Recognition of ribosomal protein bL21 by a helical minibinder

The binder covers a patch of strands and adjoining loops on bL21, a protein of the bacterial large ribosomal subunit. Valine, isoleucine, leucine and tyrosine side chains lie here among polar and charged ones. Structures and binding effects alike are computed by a model, not measured.

Target sequence: MYAIIKTGGKQYRVAEGDVITIEKLEAAAEESVTFDEVLTVVNDGDVKVGAPLVDGAKVTGKVLEHGKAKKILVFKYKAKSNYRRRQGHRQPFTKVRIESIQA

Starting binder, 89 residues: HPSPAAIRRALRRALRGVDNQAPISIEALETSDNPYAPRKIRRIRRRRRRYKRDLRRAKRAGASARQLKRLANRHMIRFIDIAFSPTDQ

At the start, the binder's first helix sets Ile24 against target Leu39 and Ala28 against target Gln11, while Gln21 hydrogen-bonds to target Thr40 and Glu27 pairs with target Lys6. Its third helix brings Asn73 to target Gly45 and Val47, Met76 to target Val47 and Val49, Ile80 to target Tyr2, and Phe84 to target Ile4, Gln11, Tyr12 and Arg13. Binder Lys69 and Asp81 form salt bridges with target Asp46 and Arg13, respectively. Each step edits the current lead and is compared with it.

Step 1. N20L sends computed binding sharply down. Binder Asn20, in the first helix, has no lasting contact with the target, and the leucine variant cannot be placed reliably. The contacts do not explain the loss, and the starting design remains the current lead.

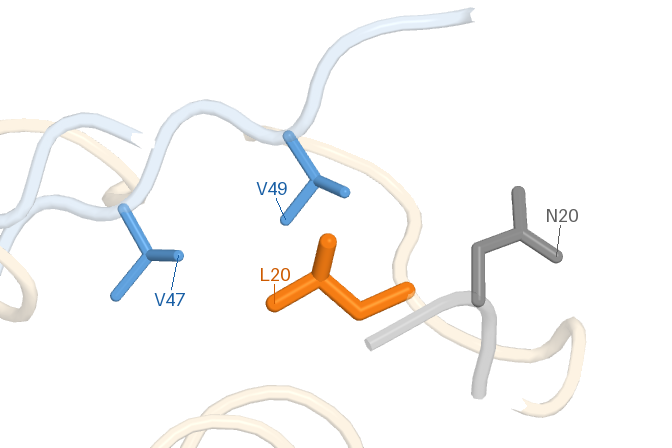
N20L is overlaid on the earlier pose near target Val47 and Val49, with the old side chain gray, the new one orange and target residues blue. These views use one predicted model apiece and draw its polar contacts as dashes; some don't hold up in repeat predictions, and the text doesn't count them.

Step 2. N34D/S85D is expected to help, and both edits are kept. Neither loop position holds the target before or after, but binder Gln21 gains contact with target Val49, and binder Ile77 with target Val42 and Val47. Added negative charge may suit this arginine-rich binder as it faces basic target residues, though neither edit is tested alone.

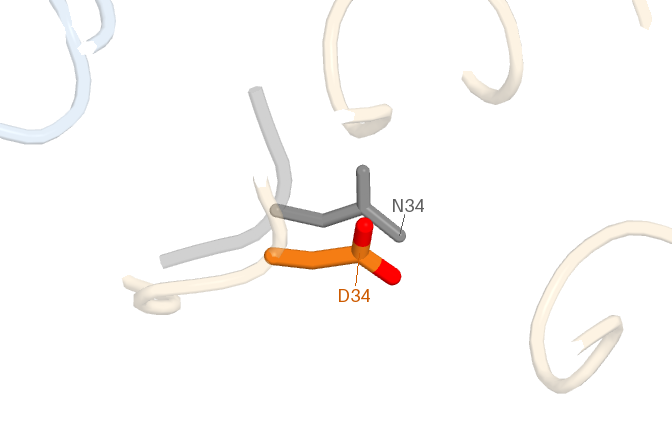
N34D is shown, with no target residue close enough to draw.

Step 3. N20L/P38E gives a better predicted binder, which becomes the current lead. Unlike the asparagine, binder Leu20 rests against target Ala51, while position 38 in the second helix stays out of contact. Binder Val18 now meets target Val49 and binder Ile80 meets target Thr40, as binder Gln21 and Met76 release target Val49 and Val47, respectively. Since N20L fares badly in step 1, its effect appears to depend on the accompanying acidic edits.

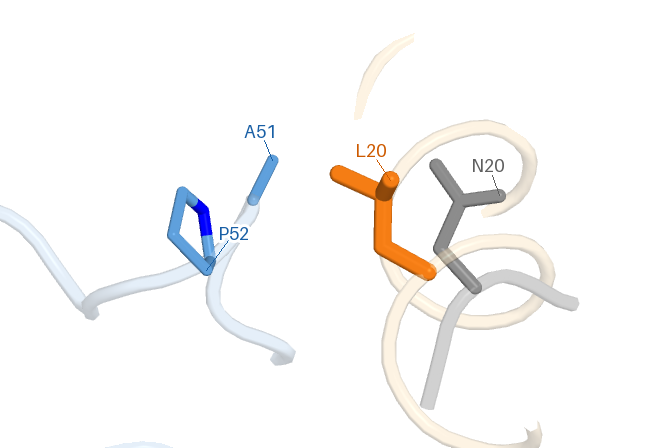
N20L is shown beside target Ala51 and Pro52.

Step 4. A61N leaves computed binding essentially unchanged. Neither alanine nor asparagine engages the target from this site in the second helix, consistent with a neutral exchange. The edit is not retained.

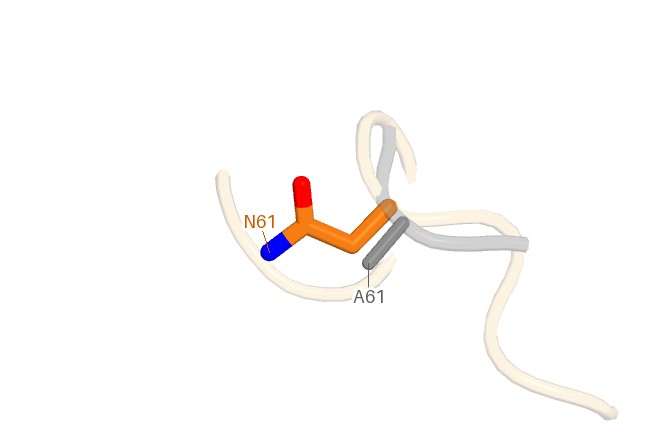
A61N is shown, with no target residue within drawing distance.

Step 5. D33L/D34A has a strongly negative predicted effect and is dropped. In the current lead, loop residue Asp33 only grazes target Arg85 and Asp34 has no regular partner; the variant has no dependable placement. Exchanging these carboxylates for nonpolar groups may upset the loop or the binder's charge balance.

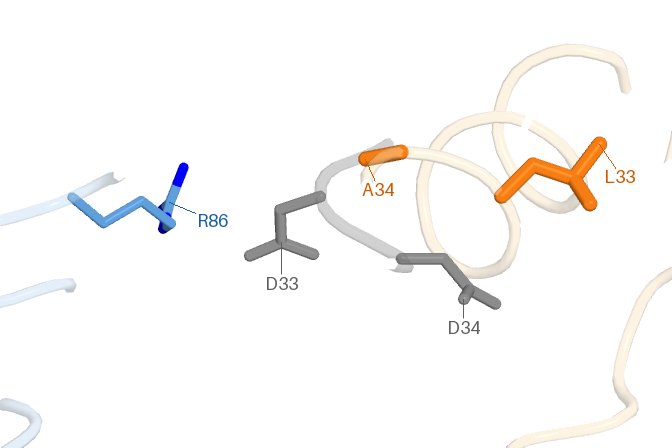
D33L/D34A is overlaid on the earlier pose near target Arg86.

Step 6. R70K makes a much poorer predicted binder, so arginine stays. Binder Arg70, in the third helix, has no persistent target contact, yet with lysine the binding arrangement becomes uncertain. The charge is conserved, and the contacts offer no explanation.

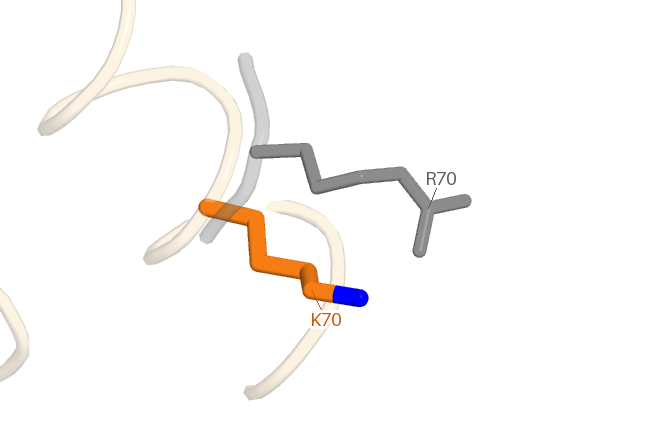
R70K is overlaid on the earlier pose, with no target residue near enough to show.

Step 7. R16N/D33M is expected to hurt considerably and is set aside. Binder Arg16 in the first helix lies against target Ala51, a contact the shorter asparagine lacks, and Met33 loses the aspartate's glancing contact with target Arg85. The binder shifts: its Ile77 reaches target Gly45, but its Val18 and Leu20 leave target Val49 and Ala51, and its own Arg13 loses a salt bridge to target Asp55. Loosening of the first helix plausibly contributes to the decline.

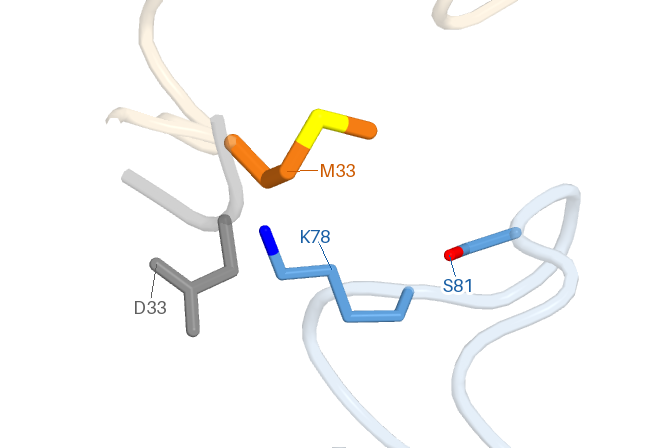
D33M is shown near target Lys78 and Ser81, with the old binder overlaid on the new pose.

Step 8. With F84W, computed binding falls steeply, and phenylalanine is retained. Binder Phe84 nestles among target Ile4, Gln11, Tyr12 and Arg13, where its ring can cover the nonpolar portions of even polar residues. The tryptophan variant finds no convincing fit, suggesting that the larger indole suits this site poorly.

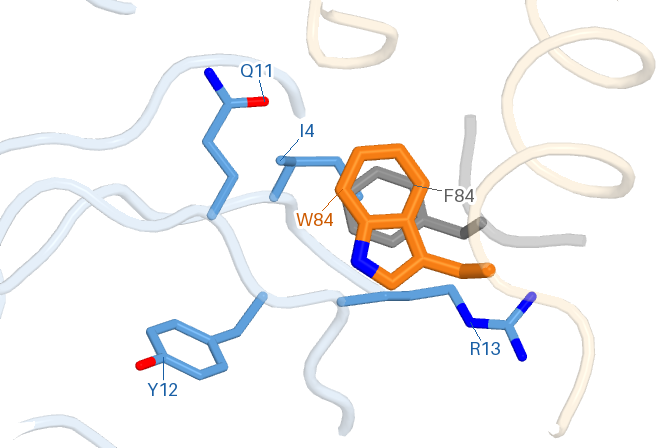
F84W is shown with target Ile4, Gln11, Tyr12 and Arg13.

Step 9. The predicted effect of N73I/F84Y is strongly negative, and neither edit is kept. The binder adopts a different orientation, in which Ile73 lacks the asparagine's contact with target Val47. Binder Tyr84 lies against target Arg13 and hydrogen-bonds to its backbone, but gives up target Ile4, Gln11 and Tyr12. The new bond apparently cannot repay the lost packing, although either edit could drive the rearrangement.

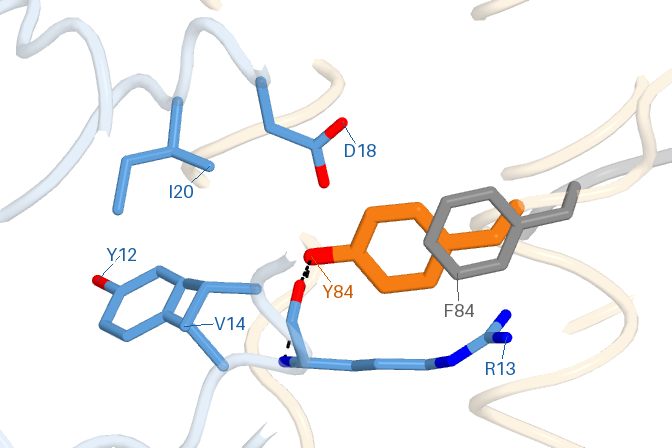
F84Y is shown with target Tyr12, Arg13, Val14, Asp18 and Ile20, with the old binder overlaid on the new pose.

Step 10. L20M/I80E yields a far poorer predicted binder and is discarded. In the current lead, Leu20 touches target Ala51 and Ile80 covers target Tyr2, Ile4 and Thr40. The variant's position is unresolved. Burying a carboxylate on that largely nonpolar patch is a likely cost, but the methionine's share is unknown.

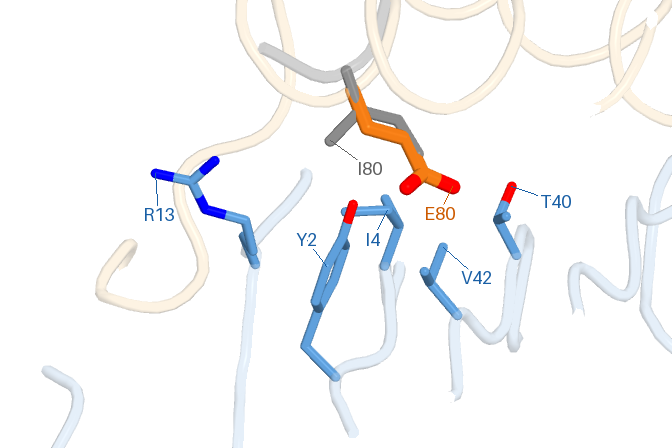
I80E is overlaid on the earlier pose among target Tyr2, Ile4, Arg13, Thr40 and Val42.

Step 11. A28N/F84L lowers computed binding greatly, leaving the current lead in place. No reliable complex emerges. Asparagine may crowd the spot where the binder's small Ala28 meets target Gln11, and leucine lacks the flat face that binder Phe84 presents to target Ile4 and its neighbors. Either change could be responsible.

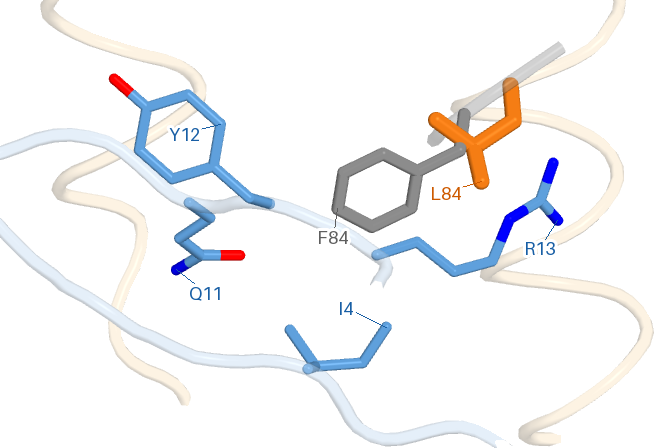
F84L is overlaid on the earlier pose beside target Ile4, Gln11, Tyr12 and Arg13.

Step 12. N73F/F84Y is expected to hurt severely and is not adopted. It puts a bulky ring where binder Asn73 meets target Val47 and adds a hydroxyl to the ring at binder position 84, leaving the new contacts uncertain. As in step 9, tyrosine arrives with a hydrophobic replacement for Asn73, so their effects cannot be separated.

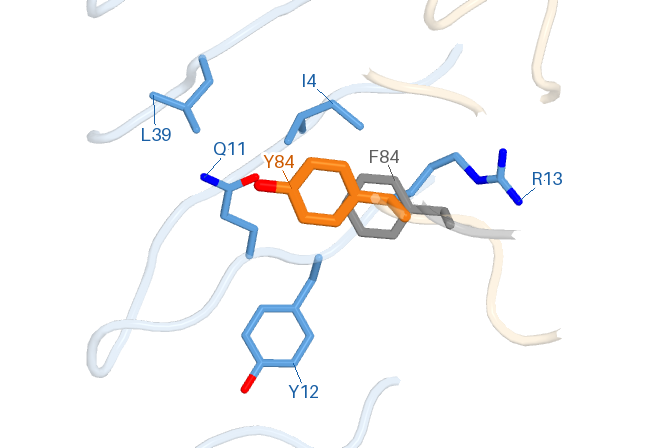
F84Y is overlaid on the earlier pose with target Ile4, Gln11, Tyr12, Arg13 and Leu39.

Step 13. Q21L/I80Y is a poorer predicted binder, and the current lead stands. Binder Leu21 trades glutamine's hydrogen bonds to the backbone of target Gly50 and Pro52 for packing against target Leu39 and Val49. Binder Tyr80 keeps target Ile4 and Thr40, hydrogen-bonding to the latter, but loses target Tyr2. The binder shifts and gains other contacts, including a hydrogen bond from its Ser25 to target Gln11, while its Val18 and Met76 leave target Val49 and its salt bridge to target Asp55 breaks. The gains seem not to offset the losses.

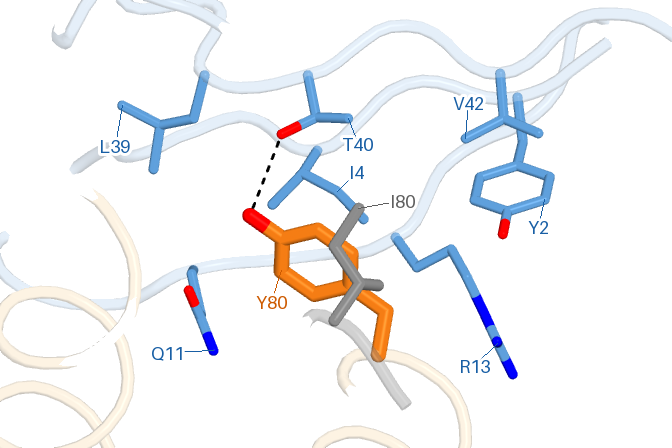
I80Y is shown among target Tyr2, Ile4, Gln11, Arg13, Leu39, Thr40 and Val42.

Step 14. After P35A/I77V, computed binding goes far down, and both edits are abandoned. Binder Ile77 sits against target Val42 and Val47, whereas the shorter valine only brushes them and target Tyr2. The binder moves, and its first helix loses contacts with target Val49, Ala51 and Asp55. Reduced reach may be the cause, though removing binder Pro35 could loosen its loop even without a target contact there.

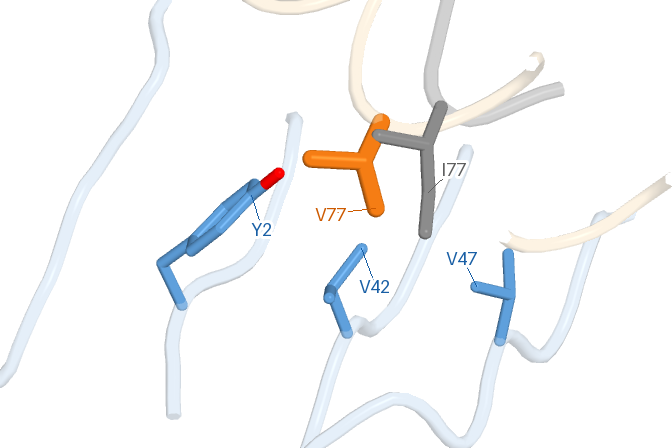
I77V is shown beside target Tyr2, Val42 and Val47.

Step 15. M76I/I80R carries a large negative predicted effect and is rejected. Binder Met76 contacts target Val49 and binder Ile80 contacts target Tyr2, Ile4 and Thr40, but the variant has no trustworthy placement. Arginine would bring positive charge onto a mostly nonpolar patch near target Arg13, and branched isoleucine may fit less readily than flexible methionine.

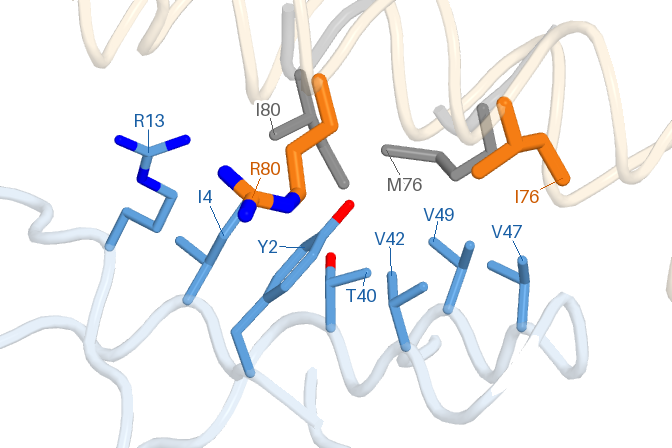
M76I/I80R is shown with target Tyr2, Ile4, Arg13, Thr40, Val42, Val47 and Val49.

Step 16. T87D raises computed binding and joins the current lead. Neither residue at this position in the binder's tail holds the target, yet the pose shifts. Binder Leu20 moves from target Ala51 to Val49, which binder Val18 releases, and binder Gln21 settles against target Thr40 with a hydrogen bond. The salt bridge to target Asp55 is lost. The benefit appears indirect, perhaps electrostatic.

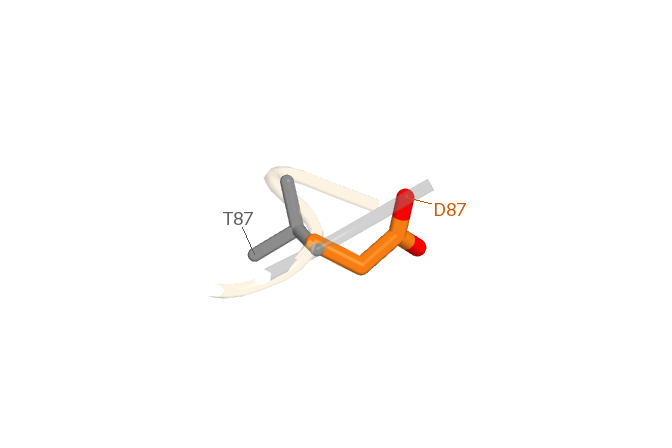
T87D is shown, with no target residue close enough to appear.

Step 17. I80V is expected to hurt, so isoleucine stays. Binder Ile80 now rests on target Tyr2, while valine touches both Tyr2 and Ile4 in a shifted pose. Binder Gln21 exchanges target Thr40 for the backbone of target Gly50, and binder Leu20 returns to target Ala51, ceding target Val49 to binder Val18. The smaller side chain may seat the helices less favorably.

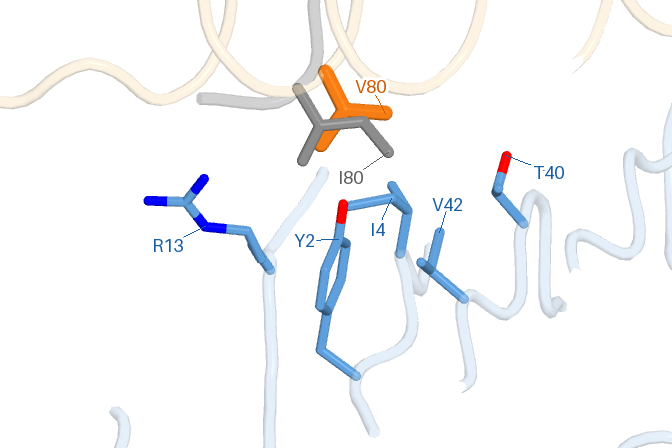
I80V is shown among target Tyr2, Ile4, Arg13, Thr40 and Val42.

The best design comes from step 16 and carries N20L/N34D/P38E/S85D/T87D. It is a far better predicted binder than the start, and its interface is modelled with confidence.

Final sequence: HPSPAAIRRALRRALRGVDLQAPISIEALETSDDPYAERKIRRIRRRRRRYKRDLRRAKRAGASARQLKRLANRHMIRFIDIAFDPDDQ

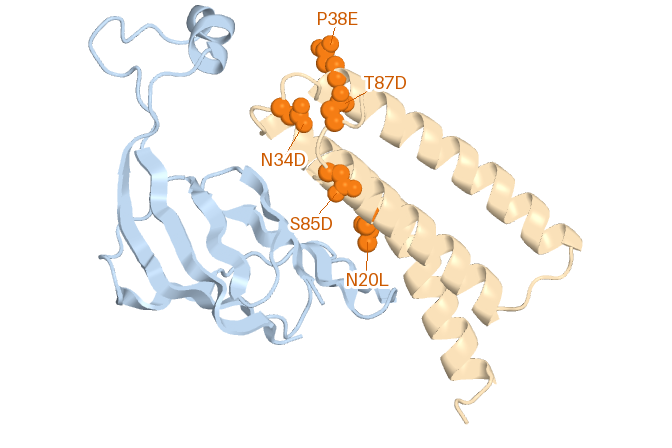
The final complex is shown with the target pale blue, the binder pale orange and side chains that differ from the start as orange spheres.

The predictions favor a nonpolar face on the binder's third helix: phenylalanine at 84 against target Ile4, Gln11, Tyr12 and Arg13, isoleucine at 80 against target Tyr2, isoleucine at 77 against target Val42, Gly45 and Val47, and methionine at 76 against target Val47. On the first helix, Leu20, Ile24 and the small Ala28 meet target Val49, Leu39 and Gln11, respectively.

Polar groups complete the favored interface. The amides of binder Gln21 and Asn73 hydrogen-bond to target Thr40 and the Gly45 backbone. Binder Glu27 and Asp33 pair with target Lys6 and Lys10, binder Asp81 and Asp85 with target Arg13, and binder Lys69 with target Asp46. Every step that improves computed binding adds acidic residues outside the nonpolar face, often without direct contact.

The predictions disfavor tryptophan at binder position 84, valine at 80 and, for unclear reasons, lysine at 70. Paired edits also argue, less directly, against charge or tyrosine at 80, leucine or tyrosine at 84, a shorter side chain at 77, and removal of the aspartates at 33 and 34.